# Fitting a nanobody to an enterococcal DUF4828 protein

The site considered here, on a DUF4828 domain-containing protein from Enterococcus, mixes charged and nonpolar side chains across strands and loops. Covering such a surface displaces water, so a binder must balance the benefit of burying hydrocarbon against the cost of leaving polar groups without partners.

Target sequence: MRKKIIYVLFAFIATLAGNKVLQHKKKEATNRQLANYFGTWFFTDDMQKKHTLTITNAYDFSLDQQSLETMLVEATPEKLIVRDQYGFYLIVSSKEMTFYDESADTTYLLYK

Starting nanobody (VHH) sequence: EVQLVESGGGLVQAGGSLRLSCVASGIGSSLDLAAWYRQPPGNERDWVATIGDDNTQYADSVKGRFTVSRDNAKNTLYLQMNSLEPEDTATYYCWDANSKIWGQGTLVTVSS

In silico complex, binder last:
Amino acid sequence: MRKKIIYVLFAFIATLAGNKVLQHKKKEATNRQLANYFGTWFFTDDMQKKHTLTITNAYDFSLDQQSLETMLVEATPEKLIVRDQYGFYLIVSSKEMTFYDESADTTYLLYK
Amino acid sequence: EVQLVESGGGLVQAGGSLRLSCVASGIGSSLDLAAWYRQPPGNERDWVATIGDDNTQYADSVKGRFTVSRDNAKNTLYLQMNSLEPEDTATYYCWDANSKIWGQGTLVTVSS
């Protein structure tokens, strides 16, 4: 498809002077949106137990104050994806305000 | 079996107000942890607001304009929408986190 051509064209069109200003403004807006992930969140499991999910500015995850060994896969304004030590994905969607735990194959509503 | 029925949608001019209702029914129905979502025409469903025991949360795009509330005696969730903008045009859905049931939606159209 055209993705590689668009990708190369986008990088080529950007000049140093104009590109610096536009990229700085985009980076600041993206960083502000990404900061919305950080902090302590609550979710309720299917047994109606309340849990905590804590996300640091280094994208470290903690469940019920227990640190997880995770590797960052993706961080965009719409979703945050990490992979735990067993290879399962953990996905936070800011668009839906949900937390998906692949090991349990369950999606939870996140709230504060 | 739990059912959720939204109502209160309609056509309103920008700057106007609407109050949406979501009535939960069925054995074991409750709105202890519930949320409003919206789906703009041709777009994916977005989170709007969450109400739990002691707290409410709002998407940045609606903070200060929308208020979620609950009447436990009527098993009803409300969304008061003030200062409506054309960008608020969407089908609004309520969602019960305990039963994971969606309502059928109520259409809100905001004209300029």

All structures and outcomes here are computational predictions, untested by experiment. Residues are numbered sequentially along each chain, without an antibody numbering scheme. The starting nanobody has no reliably modelled position on the target and serves as the first running best. Each candidate makes one swap in the running best.

## 1. p.Leu33Phe in CDR1

The p.Leu33Phe variant should, by prediction, bind the target less tightly than the running best. An aromatic ring replaces a branched aliphatic side chain, but neither design docks convincingly, so no contacts explain the decline. Leucine stays.

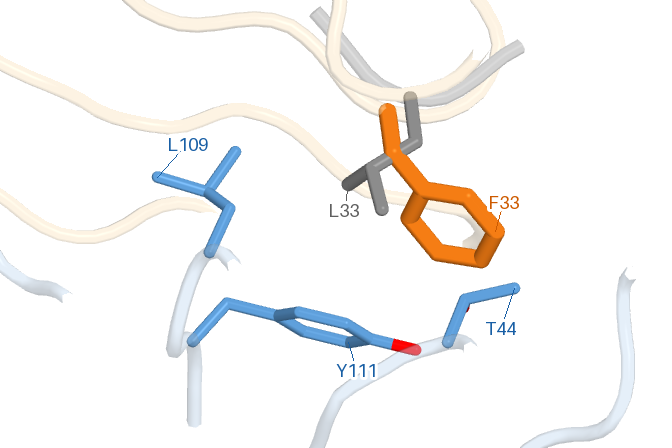
The p.Leu33Phe swap near target Thr44, Leu109 and Tyr111, with the old side chain gray, the new one orange and target residues blue. The close-ups each come from a single predicted structure, whose polar contacts are dashed; the text follows the consensus of the predictions, so the two can differ.

## 2. p.Ala97Arg in CDR3

Once p.Ala97Arg is introduced, the nanobody is predicted to become a weaker binder. A long, positive side chain replaces a methyl group, yet the placement remains uncertain and offers no structural explanation. The swap is dropped.

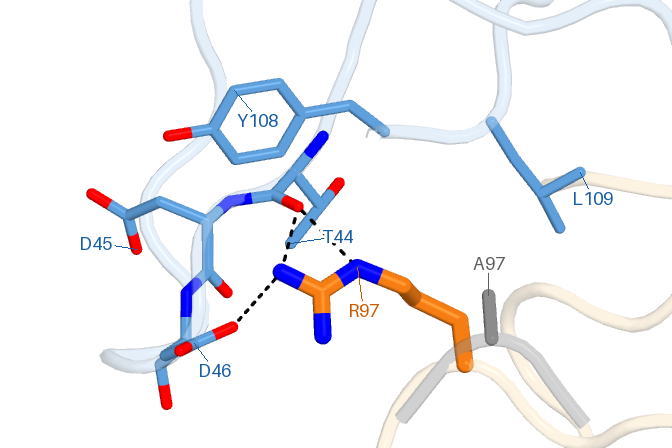
The p.Ala97Arg swap with target Thr44, Asp45, Asp46, Tyr108 and Leu109.

## 3. p.Ala97Gln in CDR3

In the model, p.Ala97Gln leaves the nanobody binding far more tightly. A well-defined complex appears, in which binder Gln97 hydrogen-bonds to the backbone of target Thr44 and Leu109 and rests against target Tyr108. Unlike alanine's methyl, the amide can both donate and accept hydrogen bonds, which plausibly anchors the loop to these strands. This candidate becomes the running best.

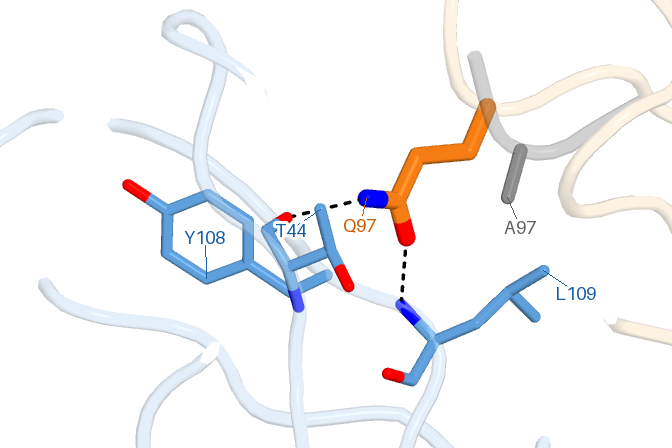
The p.Ala97Gln swap with target Thr44, Tyr108 and Leu109.

## 4. p.Gln57Arg in CDR2

The p.Gln57Arg variant is expected to bind far less tightly than the running best. Binder Gln57 lies against target Tyr111 and Lys112 and hydrogen-bonds to the latter's backbone. With arginine, the complex is no longer reliably placed, perhaps because a positive charge is unwelcome beside that lysine. Glutamine stays.

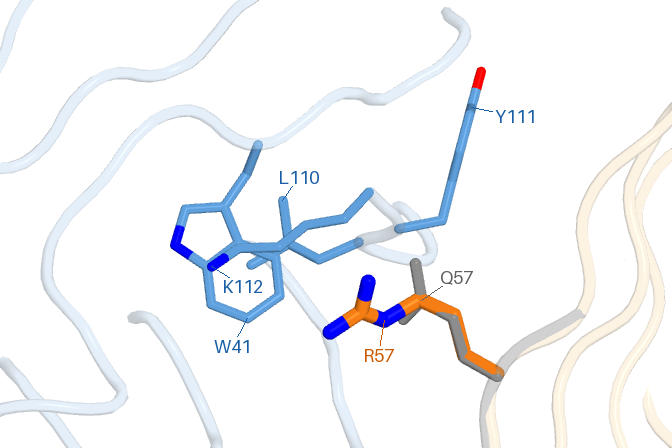
The p.Gln57Arg variant overlaid on the earlier pose, with target Trp41, Leu110, Tyr111 and Lys112.

## 5. p.Leu33Met in CDR1

With p.Leu33Met in place, the nanobody becomes a tighter binder in the prediction. Methionine keeps leucine's contacts with target Leu109 and Tyr111 and also reaches target Thr44. Elsewhere, binder Thr50 now meets target Leu109, and binder Trp95 meets target Thr107. A flexible, unbranched side chain may let the surfaces settle together more closely. The swap joins Gln97 in the running best.

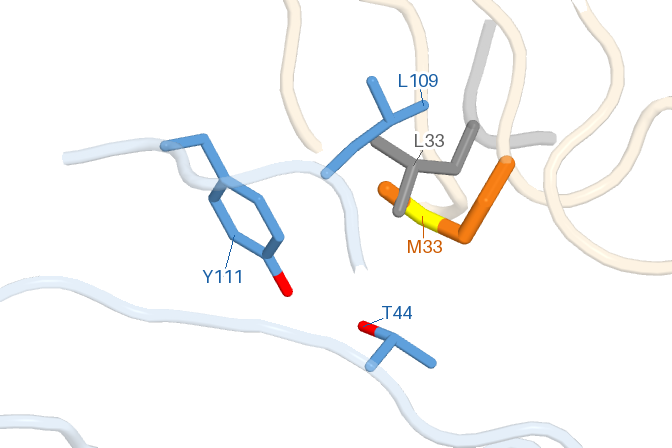
The p.Leu33Met swap with target Thr44, Leu109 and Tyr111.

## 6. p.Gln97Tyr in CDR3

Modelling suggests that p.Gln97Tyr leaves the nanobody binding far less tightly. Glutamine's two backbone partners and its contact with target Tyr108 give way to an uncertain placement. A rigid phenol probably cannot reproduce the amide's bonding geometry. Gln97 is retained.

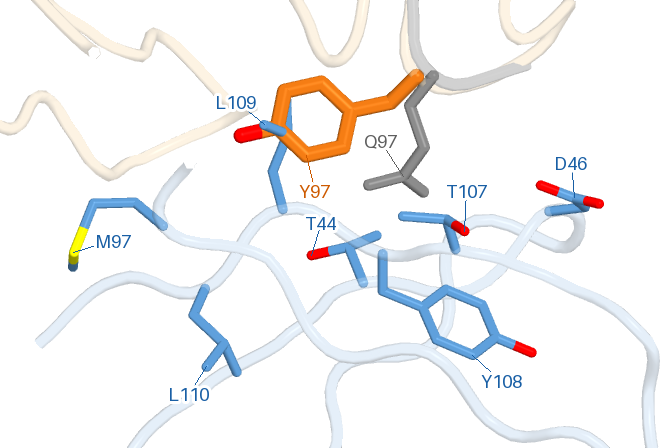
The p.Gln97Tyr variant overlaid on the earlier pose, with target residues including Thr44, Tyr108 and Leu109.

## 7. p.Gln97Glu in CDR3

The p.Gln97Glu variant should bind far less tightly than the running best, according to the model. Glutamate touches target Leu109 and bonds to its backbone, but loses target Thr44 and Tyr108. The wider interface shifts too: binder Met33 leaves target Thr44, binder Thr50 leaves target Leu109, and binder Asn55 trades target Tyr111 for Lys112. New contacts, from binder Asp46 to target Lys95 and binder Asp60 to target Asn36, do not compensate.

Glutamate has nearly glutamine's shape, so the likely cause is chemical: its carboxylate cannot donate a hydrogen bond and is costly to bury. The swap is dropped.

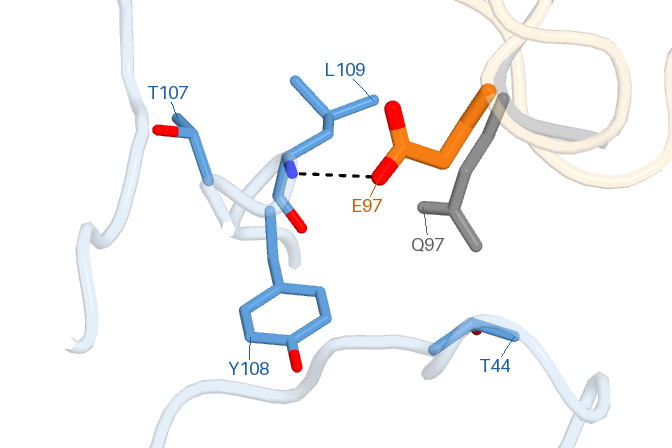
The p.Gln97Glu swap, with the earlier binder overlaid on the new pose beside target Thr44, Thr107, Tyr108 and Leu109.

## 8. p.Asn55Asp in CDR2

Once p.Asn55Asp is introduced, the nanobody is predicted to be neither a tighter nor a weaker binder. Aspartate keeps asparagine's contact with target Tyr111 and adds a salt bridge to target Lys50. The cost of stripping water from the charges may cancel their attraction. The running best is unchanged.

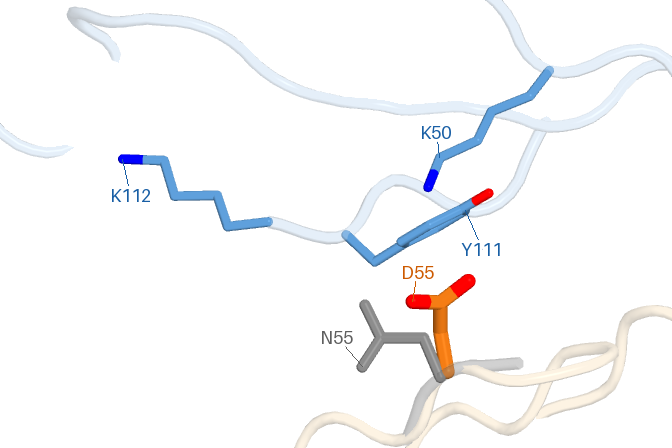
The p.Asn55Asp swap with target Lys50, Tyr111 and Lys112.

## 9. p.Gln57Trp in CDR2

In the model, p.Gln57Trp leaves the nanobody binding about as tightly as before. Tryptophan gives up glutamine's hydrogen bond to the backbone of target Lys112, but lies against both that residue and target Tyr111. Broader packing may offset the lost bond, and tolerance of this large ring suggests that arginine's difficulty is not simply size. The swap is not kept.

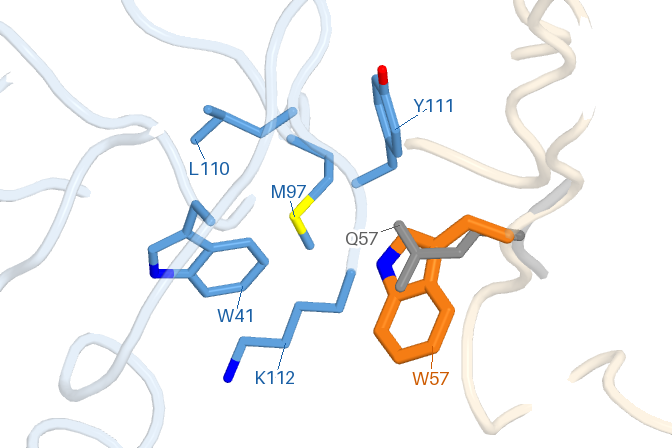
The p.Gln57Trp swap with target residues including Trp41, Tyr111 and Lys112.

## 10. p.Gln97Trp in CDR3

The p.Gln97Trp variant is expected to bind far less tightly than the running best. The amide that bridges the backbone of target Thr44 and Leu109 is gone, and no dependable docking emerges. As with tyrosine, a bulky ring seems a poor substitute for that compact polar group. Gln97 stays.

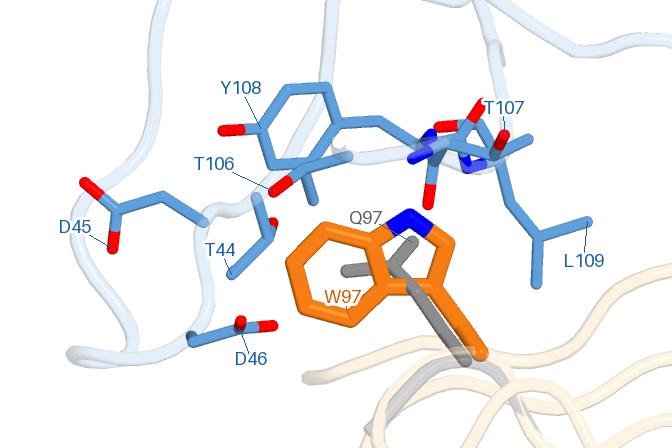
The p.Gln97Trp variant overlaid on the earlier pose, with target residues including Thr44, Tyr108 and Leu109.

## 11. p.Met33Tyr in CDR1

After p.Met33Tyr, the nanobody becomes a weaker binder in the prediction. Tyrosine still touches target Thr44 and Tyr111 and adds a hydrogen bond to Thr44, but loses target Leu109. Binder Trp95 also parts from target Thr107, while binder Asp53 gains a salt bridge to target Lys50 and binder Gln97 gains packing against target Leu109. Methionine's pliable nonpolar fit appears to be worth more than these additions, and it stays.

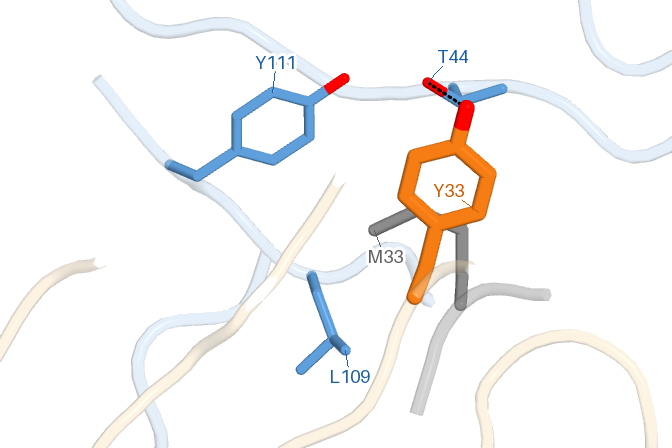
The p.Met33Tyr swap with target Thr44, Leu109 and Tyr111.

## 12. p.Asn55Val in CDR2

Modelling suggests that p.Asn55Val leaves the nanobody binding more tightly. Both side chains touch target Tyr111, so the contacts alone do not explain the gain. Valine may offer the ring a better nonpolar surface than asparagine or aspartate does. The swap joins Met33 and Gln97 in the running best.

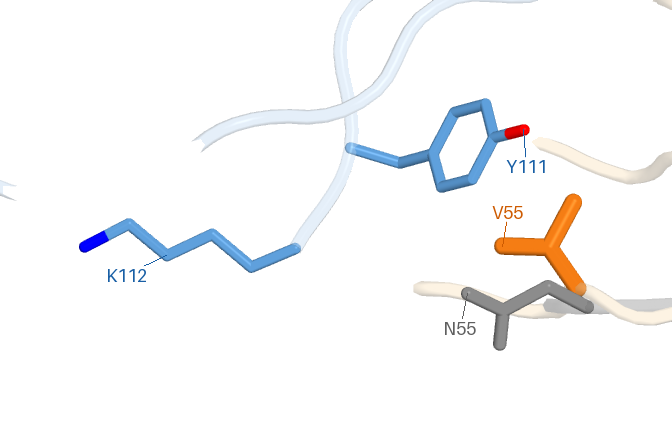
The p.Asn55Val swap with target Tyr111 and Lys112.

## 13. p.Gly52Val in CDR2

The p.Gly52Val variant should, by prediction, bind about as well as the running best. Glycine has no consistent target contact, whereas valine reaches target Leu109 and Tyr111. However, binder Met33 loses those same partners, and binder Asp32 loses target Gln48. Valine seems merely to take over surface already covered, and glycine stays.

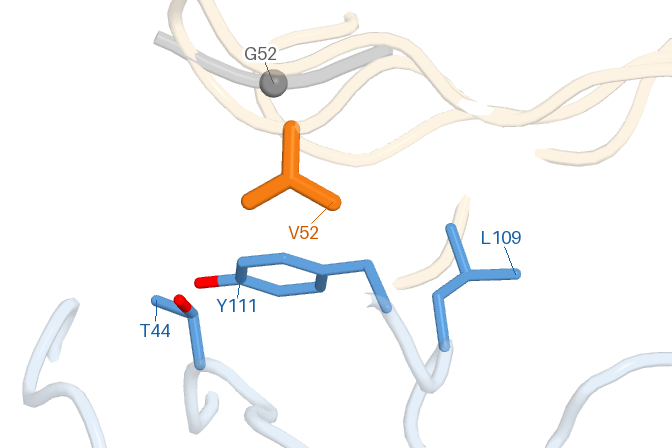
The p.Gly52Val swap with target Thr44, Leu109 and Tyr111.

## 14. p.Asn98Lys in CDR3

Once p.Asn98Lys is introduced, predicted binding is essentially unchanged. Asparagine only grazes target Asp46, while lysine lies against it without forming a salt bridge. Nearness to an opposite charge apparently adds little here, and the swap is not kept.

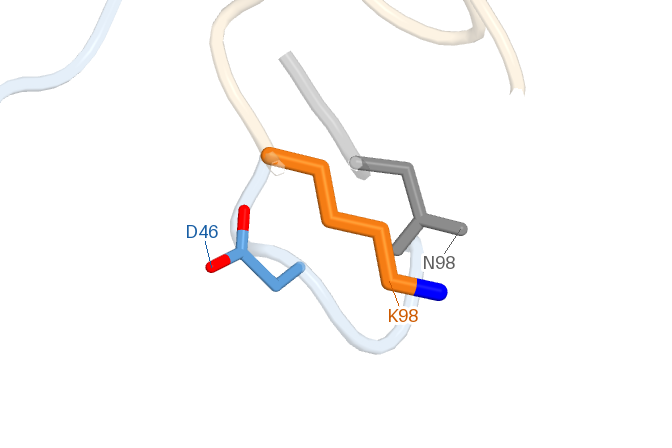
The p.Asn98Lys swap with target Asp46.

## 15. p.Asp32Asn in CDR1

In the model, p.Asp32Asn leaves the nanobody binding about as tightly as before. Both side chains rest against target Gln48, suggesting that this contact does not depend on charge. Aspartate stays.

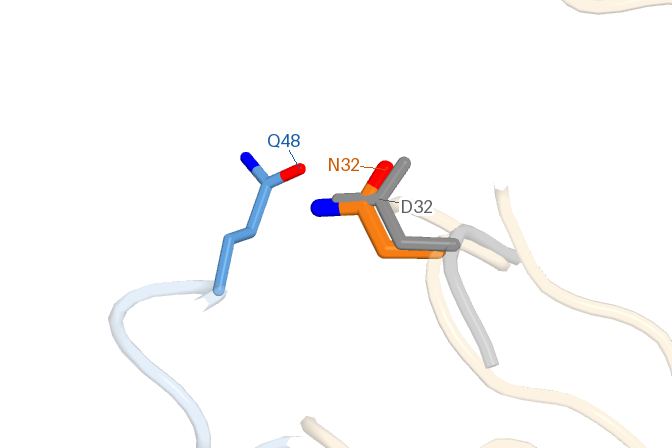
The p.Asp32Asn swap with target Gln48.

## 16. p.Ala35His in CDR1

The p.Ala35His variant is expected to bind far less tightly than the running best. Alanine's methyl sits against target Leu109, whereas histidine yields no convincing complex. The larger, polar ring probably crowds this nonpolar contact. The swap is dropped.

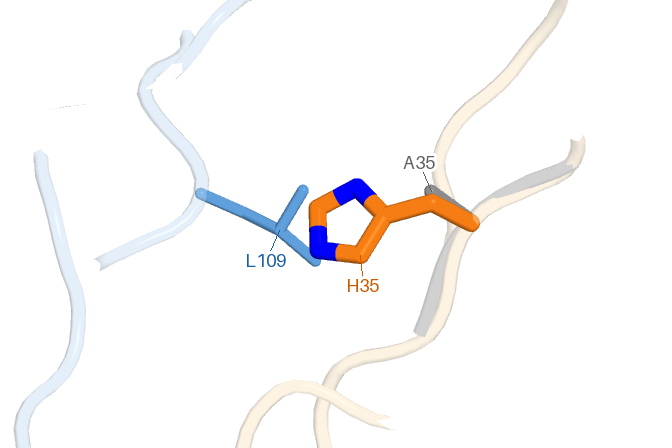
The p.Ala35His variant overlaid on the earlier pose, with target Leu109.

## What the predictions favor at this site

The best design overall is candidate 12, which carries p.Leu33Met, p.Asn55Val and p.Ala97Gln. It has a confidently modelled interface and is predicted to bind far more tightly than the starting nanobody.

Final sequence: EVQLVESGGGLVQAGGSLRLSCVASGIGSSLDMAAWYRQPPGNERDWVATIGDDVTQYADSVKGRFTVSRDNAKNTLYLQMNSLEPEDTATYYCWDQNSKIWGQGTLVTVSS

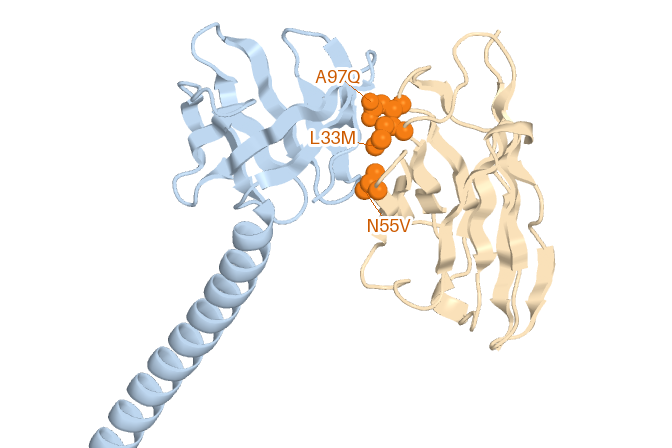
The final complex, with the target pale blue, the binder pale orange and the side chains that differ from the start as orange spheres.

Above all, the predictions favor glutamine at binder position 97, whose neutral amide bridges the backbone of target Thr44 and Leu109. Nearby, target Leu109 and Tyr111 form a patch that suits modest nonpolar side chains: flexible methionine at binder position 33, small alanine at 35 and valine at 55. Binder Thr50 and Trp95 also cover target Leu109, while position 57 accepts glutamine or tryptophan beside target Tyr111 and Lys112.

Other contacts are present but untested by swaps. In the binder's framework, Tyr37 and Trp47 hydrogen-bond to the backbone of target Glu96 and Lys95, respectively. Salt bridges join binder Asp46 to target Lys95 and binder Lys100 to target Asp46.

The predictions argue against charged or aromatic side chains at binder position 97, aromatic rings at 33, histidine at 35 and arginine at 57. They also give little reward for an extra salt bridge, or for new packing that displaces an existing contact.